Mutations in an antibody Fv directed at acylphosphatase

The target is an acylphosphatase from Pseudomonadota: MSEHRSVAIIVRGRVQGVGYRAWTKGVAEARGLAGTVRNRQDGSVEAHLAGPAEAVAAVIEACRQGPPGARVEDLTVSDRAASSPAAGTRGVQILPTA

The starting Fv, with each chain numbered sequentially, is: VH: QVQLQESGPGLVKPSETLSLTCTVSGGSINGPGDLWGWIRQPPGKGLEWIGSIGSGGRTNYNPSLKSRVTISVDTSKNQFSLKMNSMTAADTAVYYCAREELIPDDSDDDSYVNALLYWGQGTLVTVSS VL: QSALTQPPSVSGAPGQRVAISCTGSSANIGAGSRVHWYQQLPRTAPKLLIYGTSSRASGVPDRFSGSQSGTSASLVITGLQPEDEADYFCQSNDYSLLTTVFGTGTKVTVL

Predicted starting complex, target first:
């Protein structure tokens, strides 16, 4: 029985314009996670991910590498209360740049 | 226009190491965003992705080959290389180098795909005693 | 291992329509990974034909088209011509393996 975990992730480096958001959506959904991912105006990528704790941990580790064209310089993780980014929806949604 | 050319031995003995080099012309190997890959095709069979090397020297390998494969780059010569250990007859194949180019996928912003746009002509490597 | 399955061969007469399936899993095509198609004429290197599931590469005639649904993708050739006789390979990302995978390949024969 996996515990449920909800996180916010901020990824910095060469992470925009390299397919990071679509990659994150695919990797997270393949592991049954729900959430959101978006570009930020400061050049970082923000993700909110929720699901089984083991799957969340695995996706965080994959995000440290990112898609093959990315160069991740920093990744910060904050645990969040379970405000569901996907209550009533499934999967990971790409949101507008903020 | 980017051009790629494989070079290396056409014959390798069993248990020995294959070393191939891909020379890139018409573009810099050290450019951002693209990946430089190796693909092989055994005679009469399909394509098998071996691995790639990209930004900052980061490598990605086919899990079934990972224990035997090293891909590296020499930016001073505008080349990237494949080393594959412990060759067997099953490794006889045409080996291709290729550039995986990041292409916009006309859906949303930051929707890009990596596709193998530029290929070398291929070089046959036979593993035989 | 290959994660994408294609029929070994398909055939058609000139002018006919043929379709090539590329079947994957929930970890690749089913997770929304885009599908690329390569044409390999005899004794030549593969050439990019379709990228991003449905976009034609430069110089590719509009009788080639691609689509994706569920865990599968399809390449359709209409108005089949003798020069279309080749091997065709699909490709996608696999998000569980974190790798690129090719399909098993399909030989198209023009009768």

All structures and binding effects described here are predicted by computation, and none has been measured.

For the variant carrying heavy-chain R58S and I103L, predicted association is strongly disfavored relative to the starting design, which remains the current lead. Heavy-chain Arg58 hydrogen bonds to the backbone of target Gln65, Gly66 and Pro67 and rests against Gln65 and Pro68, whereas heavy-chain Ile103 makes no lasting contact. The variant cannot be placed reliably, perhaps because serine is too short to reach this target loop.

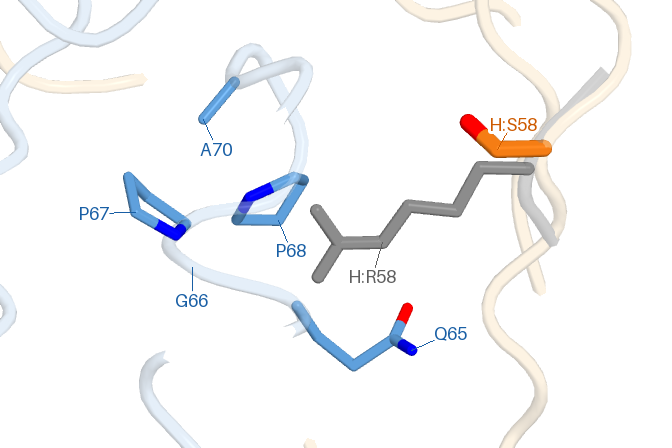
Heavy-chain R58S is overlaid on the earlier pose near target Gln65 to Pro68, with the old side chain gray, the new one orange and target residues blue. These views use one predicted model apiece and draw its polar contacts as dashes; only those that persist from model to model count as bonds in the text.

Modelled binding after heavy-chain Y112V and light-chain Y95I is much weaker. In the current lead, heavy-chain Tyr112 lies against target Gly17, while light-chain Tyr95 covers target Gly26 and Val27 and hydrogen bonds through its backbone to Arg31. No dependable complex emerges. Flat rings may fit over glycines better than branched side chains do, though either mutation could be responsible.

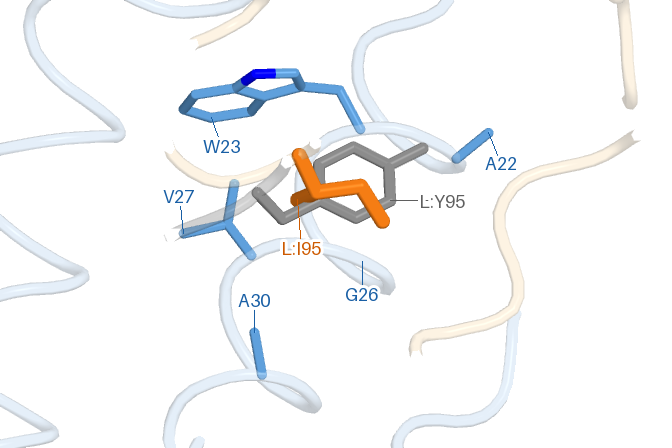
Light-chain Y95I is shown with target Trp23, Gly26 and Val27.

Combining heavy-chain D110E and Y112L has essentially no effect on predicted binding, and neither mutation is kept. Glutamate preserves the salt bridge that aspartate makes with target Arg21 and adds a hydrogen bond from its own backbone. Leucine takes over the contact with target Gly17, suggesting that this contact does not require a ring.

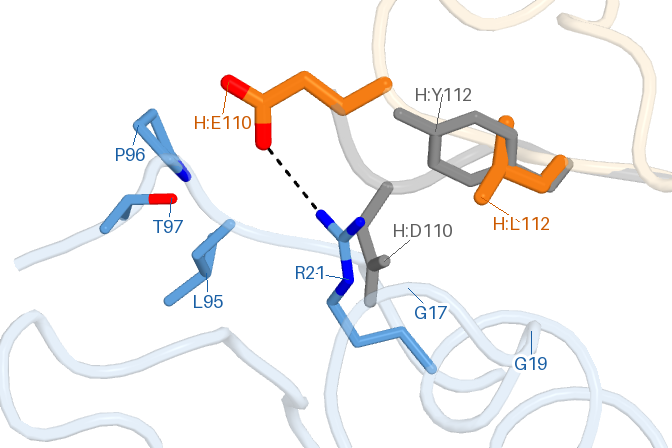
Heavy-chain D110E and Y112L appear near target Gly17, Gly19 and Arg21, with the earlier binder overlaid on the new pose.

Bearing light-chain S96D and L98Y, the binder is expected to bind far less strongly. Light-chain Ser96 originally hydrogen bonds through its backbone to target Arg31, and light-chain Leu98 only grazes target Val27 and Arg31. An aspartate near an arginine looks attractive, but the variant has no trustworthy pose and the contacts leave the loss unexplained.

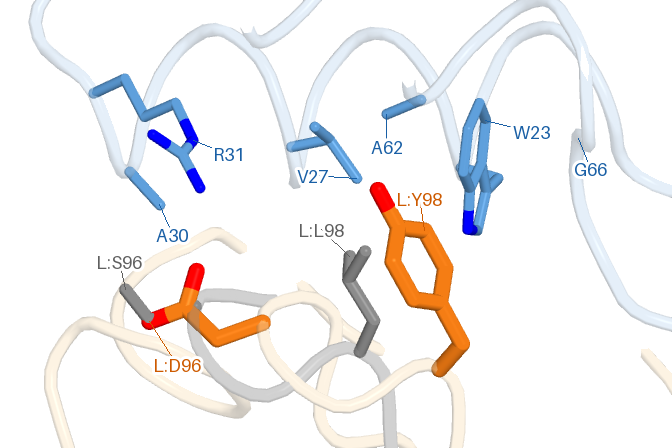
Light-chain S96D and L98Y are shown with target Trp23, Val27 and Arg31.

With heavy-chain Y112W and light-chain Y95I, computed association is heavily disfavored relative to the current lead. The placement is again uncertain, so nothing can be seen to replace the tyrosine contacts with target Gly17, Gly26 and Val27. Keeping a ring at heavy-chain position 112 brings no rescue, which casts suspicion on the recurring light-chain mutation.

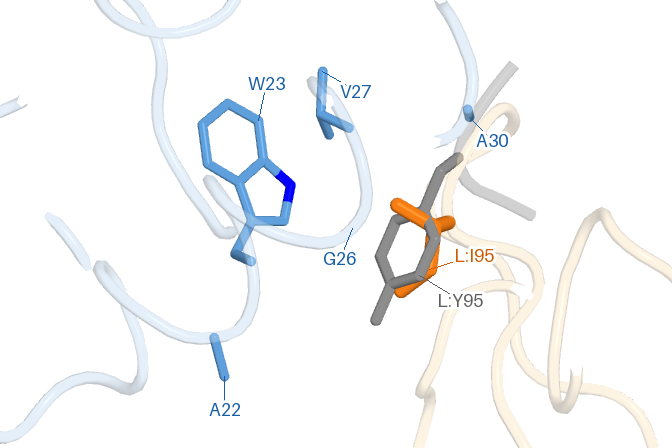
Light-chain Y95I appears beside target Ala22, Trp23, Gly26, Val27 and Ala30.

Predicted binding after heavy-chain D110G and light-chain S96G is much weaker. The first mutation removes the charge that pairs with target Arg21, and no well-defined complex results. Glycine could in principle retain the backbone bond from light-chain Ser96 to target Arg31, so the lost salt bridge or greater loop flexibility may be the cause.

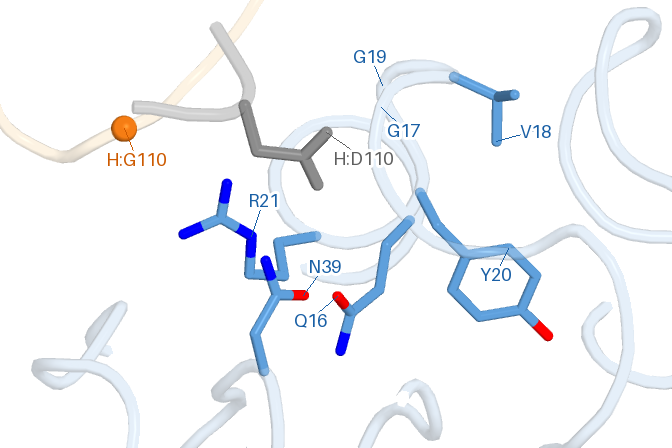
Heavy-chain D110G is shown with target Gln16 to Arg21.

Pairing heavy-chain D110Y with light-chain Y95E greatly weakens modelled binding, leaving the starting design as the current lead. Tyrosine cannot form the salt bridge to target Arg21, and glutamate brings a charge where a ring covered target Gly26 and Val27. Both are plausible penalties, although no reliable structure is available to show them.

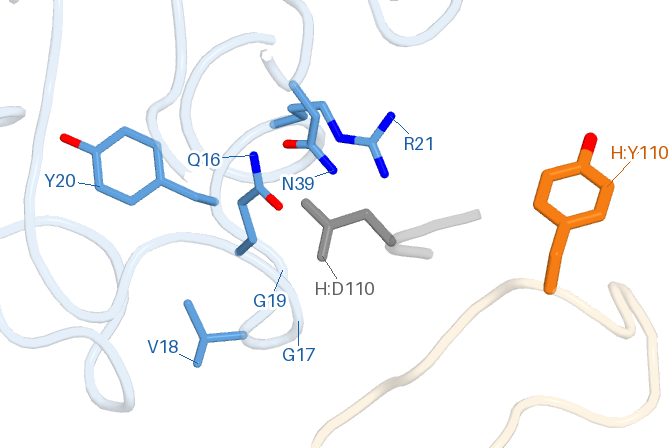
Heavy-chain D110Y is overlaid on the earlier pose near target Gly17, Gly19 and Arg21.

For the binder carrying heavy-chain R58I and N60W, predicted association is strongly favored, and this variant becomes the current lead. Where heavy-chain Asn60 only brushes target Pro68, tryptophan spreads across Gln65 and Pro67 to Ala70 and hydrogen bonds to the backbone of Gly66 and Pro67. Heavy-chain Ile58 gives up the arginine's contacts and leans on target Arg71. As the pose shifts, the backbone of heavy-chain Thr59 gains a hydrogen bond to target Gln65, and heavy-chain Ser55 loses its bond to target Arg14. The broad indole probably suits this loop of prolines and small residues, but its contribution is not isolated.

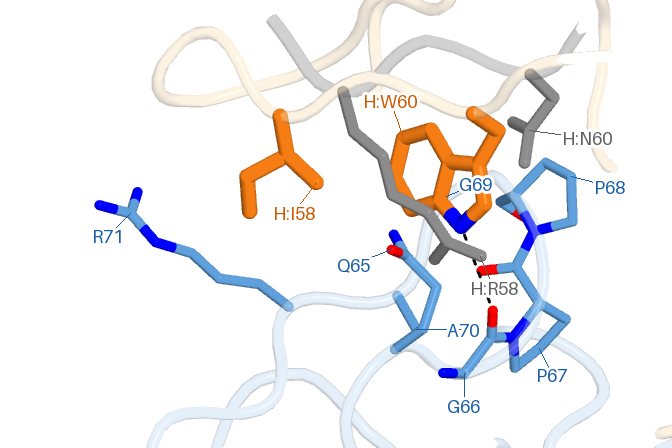
Heavy-chain R58I and N60W are shown with target Gln65 to Arg71.

Bearing heavy-chain W60G and light-chain Y95Q, the binder is predicted to bind far less strongly than the new lead. The mutations remove the indole from the target's Pro68 loop and the ring that now lies over target Trp23, Gly26 and Val27. The variant finds no convincing position, consistent with the loss of two aromatic anchors.

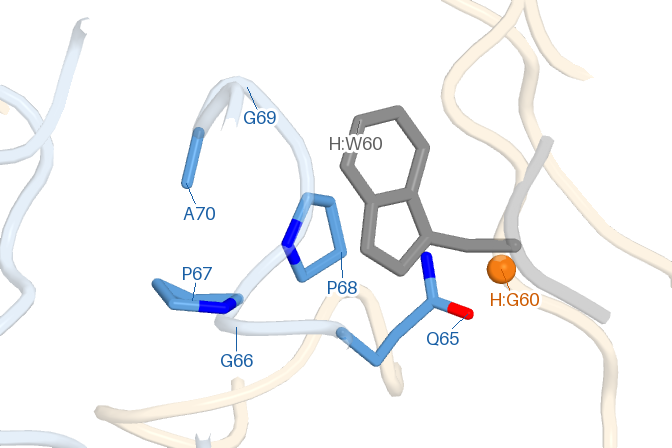
Heavy-chain W60G is overlaid on the earlier pose beside target Gln65 to Ala70.

Computed binding after heavy-chain D110I and light-chain Y95D is much weaker. The salt bridge to target Arg21 and the tyrosine's packing against the target helix both disappear. The binder adopts a different pose, in which the isoleucine only skims target His48 and Arg80 and the aspartate scarcely reaches target His4.

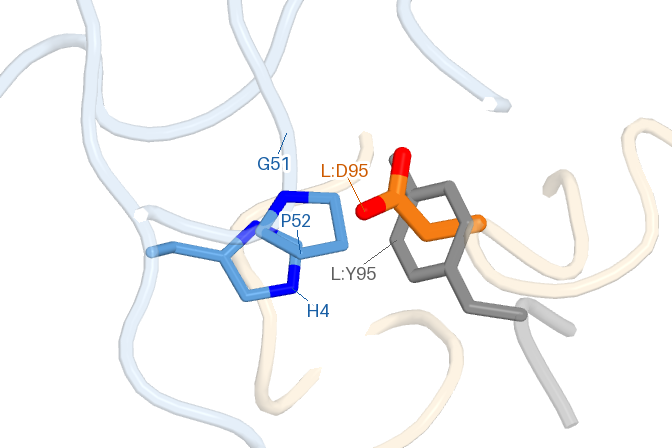
Light-chain Y95D appears near target His4, Gly51 and Pro52, with the earlier binder overlaid on the new pose.

Together, heavy-chain P104G and V113S improve predicted binding, and both are carried forward. Neither position touches the target consistently before or after mutation, so contacts do not explain the gain. An altered shape or flexibility of CDR-H3 is one possibility.

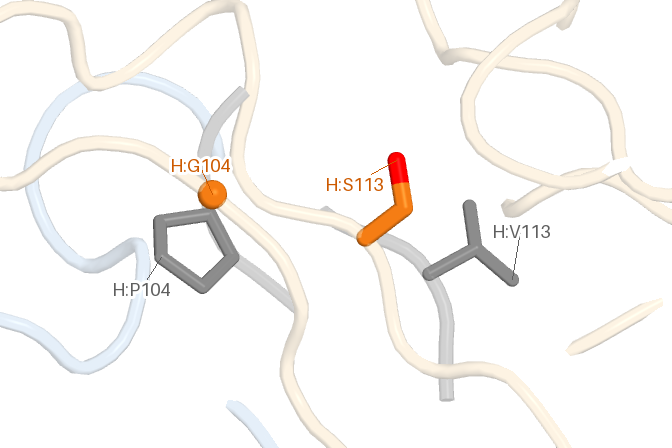
Heavy-chain P104G and V113S are shown, with no target residue near enough to draw.

Bearing heavy-chain L102I and light-chain N93Y, the binder is expected to bind more strongly and becomes the current lead. Isoleucine retains leucine's contact with target Val18. Light-chain Asn93 has no stable target partner, whereas tyrosine both packs against and hydrogen bonds to target Trp23. Heavy-chain Tyr112 also moves from target Gly17 to Trp23 and Pro67. Fuller enclosure of the target tryptophan may explain the gain, though either mutation could contribute.

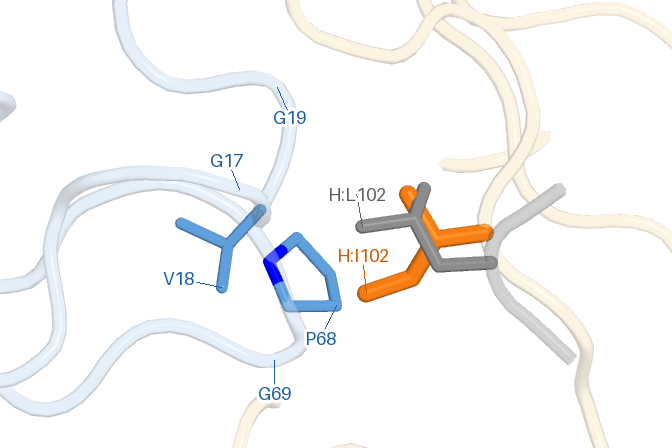
Heavy-chain L102I is shown with target Gly17, Val18 and Gly19.

With heavy-chain I58L and N114R, modelled association is on par with the current lead, which is retained. Leucine meets target Arg71 just as isoleucine does, and arginine turns a glancing contact with target Pro68 into closer packing without evident benefit.

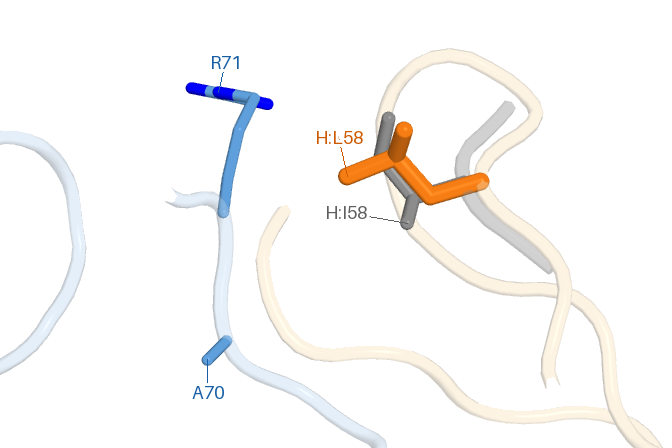
Heavy-chain I58L appears beside target Ala70 and Arg71.

Predicted binding after heavy-chain W60S and D108Y is weaker. Of the tryptophan's contacts, serine keeps only target Pro68, while heavy-chain position 108 has no steady partner in either form. Heavy-chain Asp105 gains contacts with target Val18 and Gly19, but these apparently cannot compensate for the missing indole.

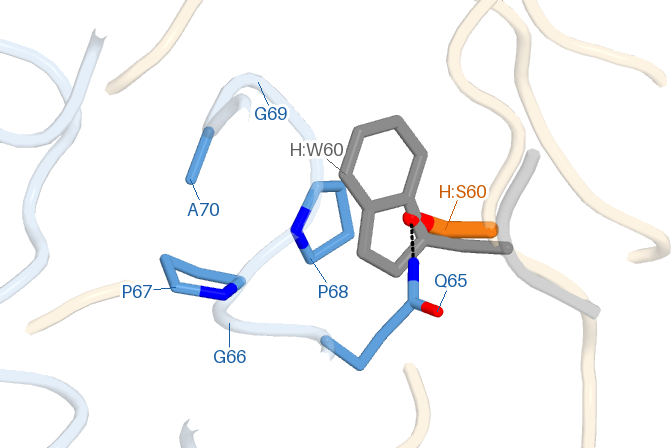
Heavy-chain W60S is shown with target Gln65 to Ala70.

Introducing heavy-chain S55L and D108I has no appreciable effect on computed binding, and the current lead stands. Serine grazes target Arg71, and leucine only brushes Arg14 as well. Heavy-chain position 108 still makes no lasting contact, so both sites appear peripheral.

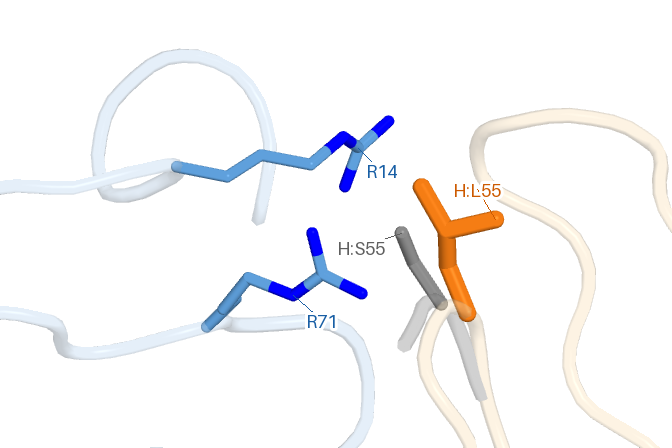
Heavy-chain S55L appears near target Arg14 and Arg71.

The best design overall, predicted to bind far better than the start, combines heavy-chain R58I, N60W, L102I, P104G and V113S with light-chain N93Y: VH: QVQLQESGPGLVKPSETLSLTCTVSGGSINGPGDLWGWIRQPPGKGLEWIGSIGSGGITWYNPSLKSRVTISVDTSKNQFSLKMNSMTAADTAVYYCAREEIIGDDSDDDSYSNALLYWGQGTLVTVSS VL: QSALTQPPSVSGAPGQRVAISCTGSSANIGAGSRVHWYQQLPRTAPKLLIYGTSSRASGVPDRFSGSQSGTSASLVITGLQPEDEADYFCQSYDYSLLTTVFGTGTKVTVL

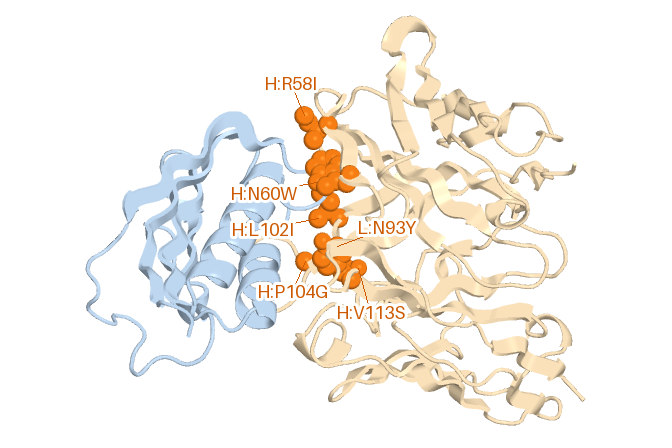
The whole final complex shows the target in pale blue, the binder in pale orange and the mutated side chains as orange spheres.

The predictions favor aromatic coverage of two target surfaces. The stretch from Gln65 to Ala70 is best served by heavy-chain Trp60, supported by heavy-chain Leu35 and the Thr59 backbone. The target helix around Trp23 and Val27 is covered by light-chain Tyr93, Tyr95 and Leu98 and heavy-chain Tyr112, while the backbones of light-chain Tyr95 and Ser96 engage target Arg31. Isoleucine or leucine suits heavy-chain position 58, against target Arg71, and heavy-chain position 102, against target Val18.

The predictions also favor keeping an acidic residue at heavy-chain position 110, though tentatively, since in the final complex it is heavy-chain Asp106 that hydrogen bonds with target Gly17 and Arg21. They argue against shrinking heavy-chain Trp60, exchanging light-chain Tyr95 for an aliphatic, amide or acidic side chain, and replacing light-chain Ser96 with glycine or aspartate. Because every mutation is tested alongside another, each of these preferences remains an inference.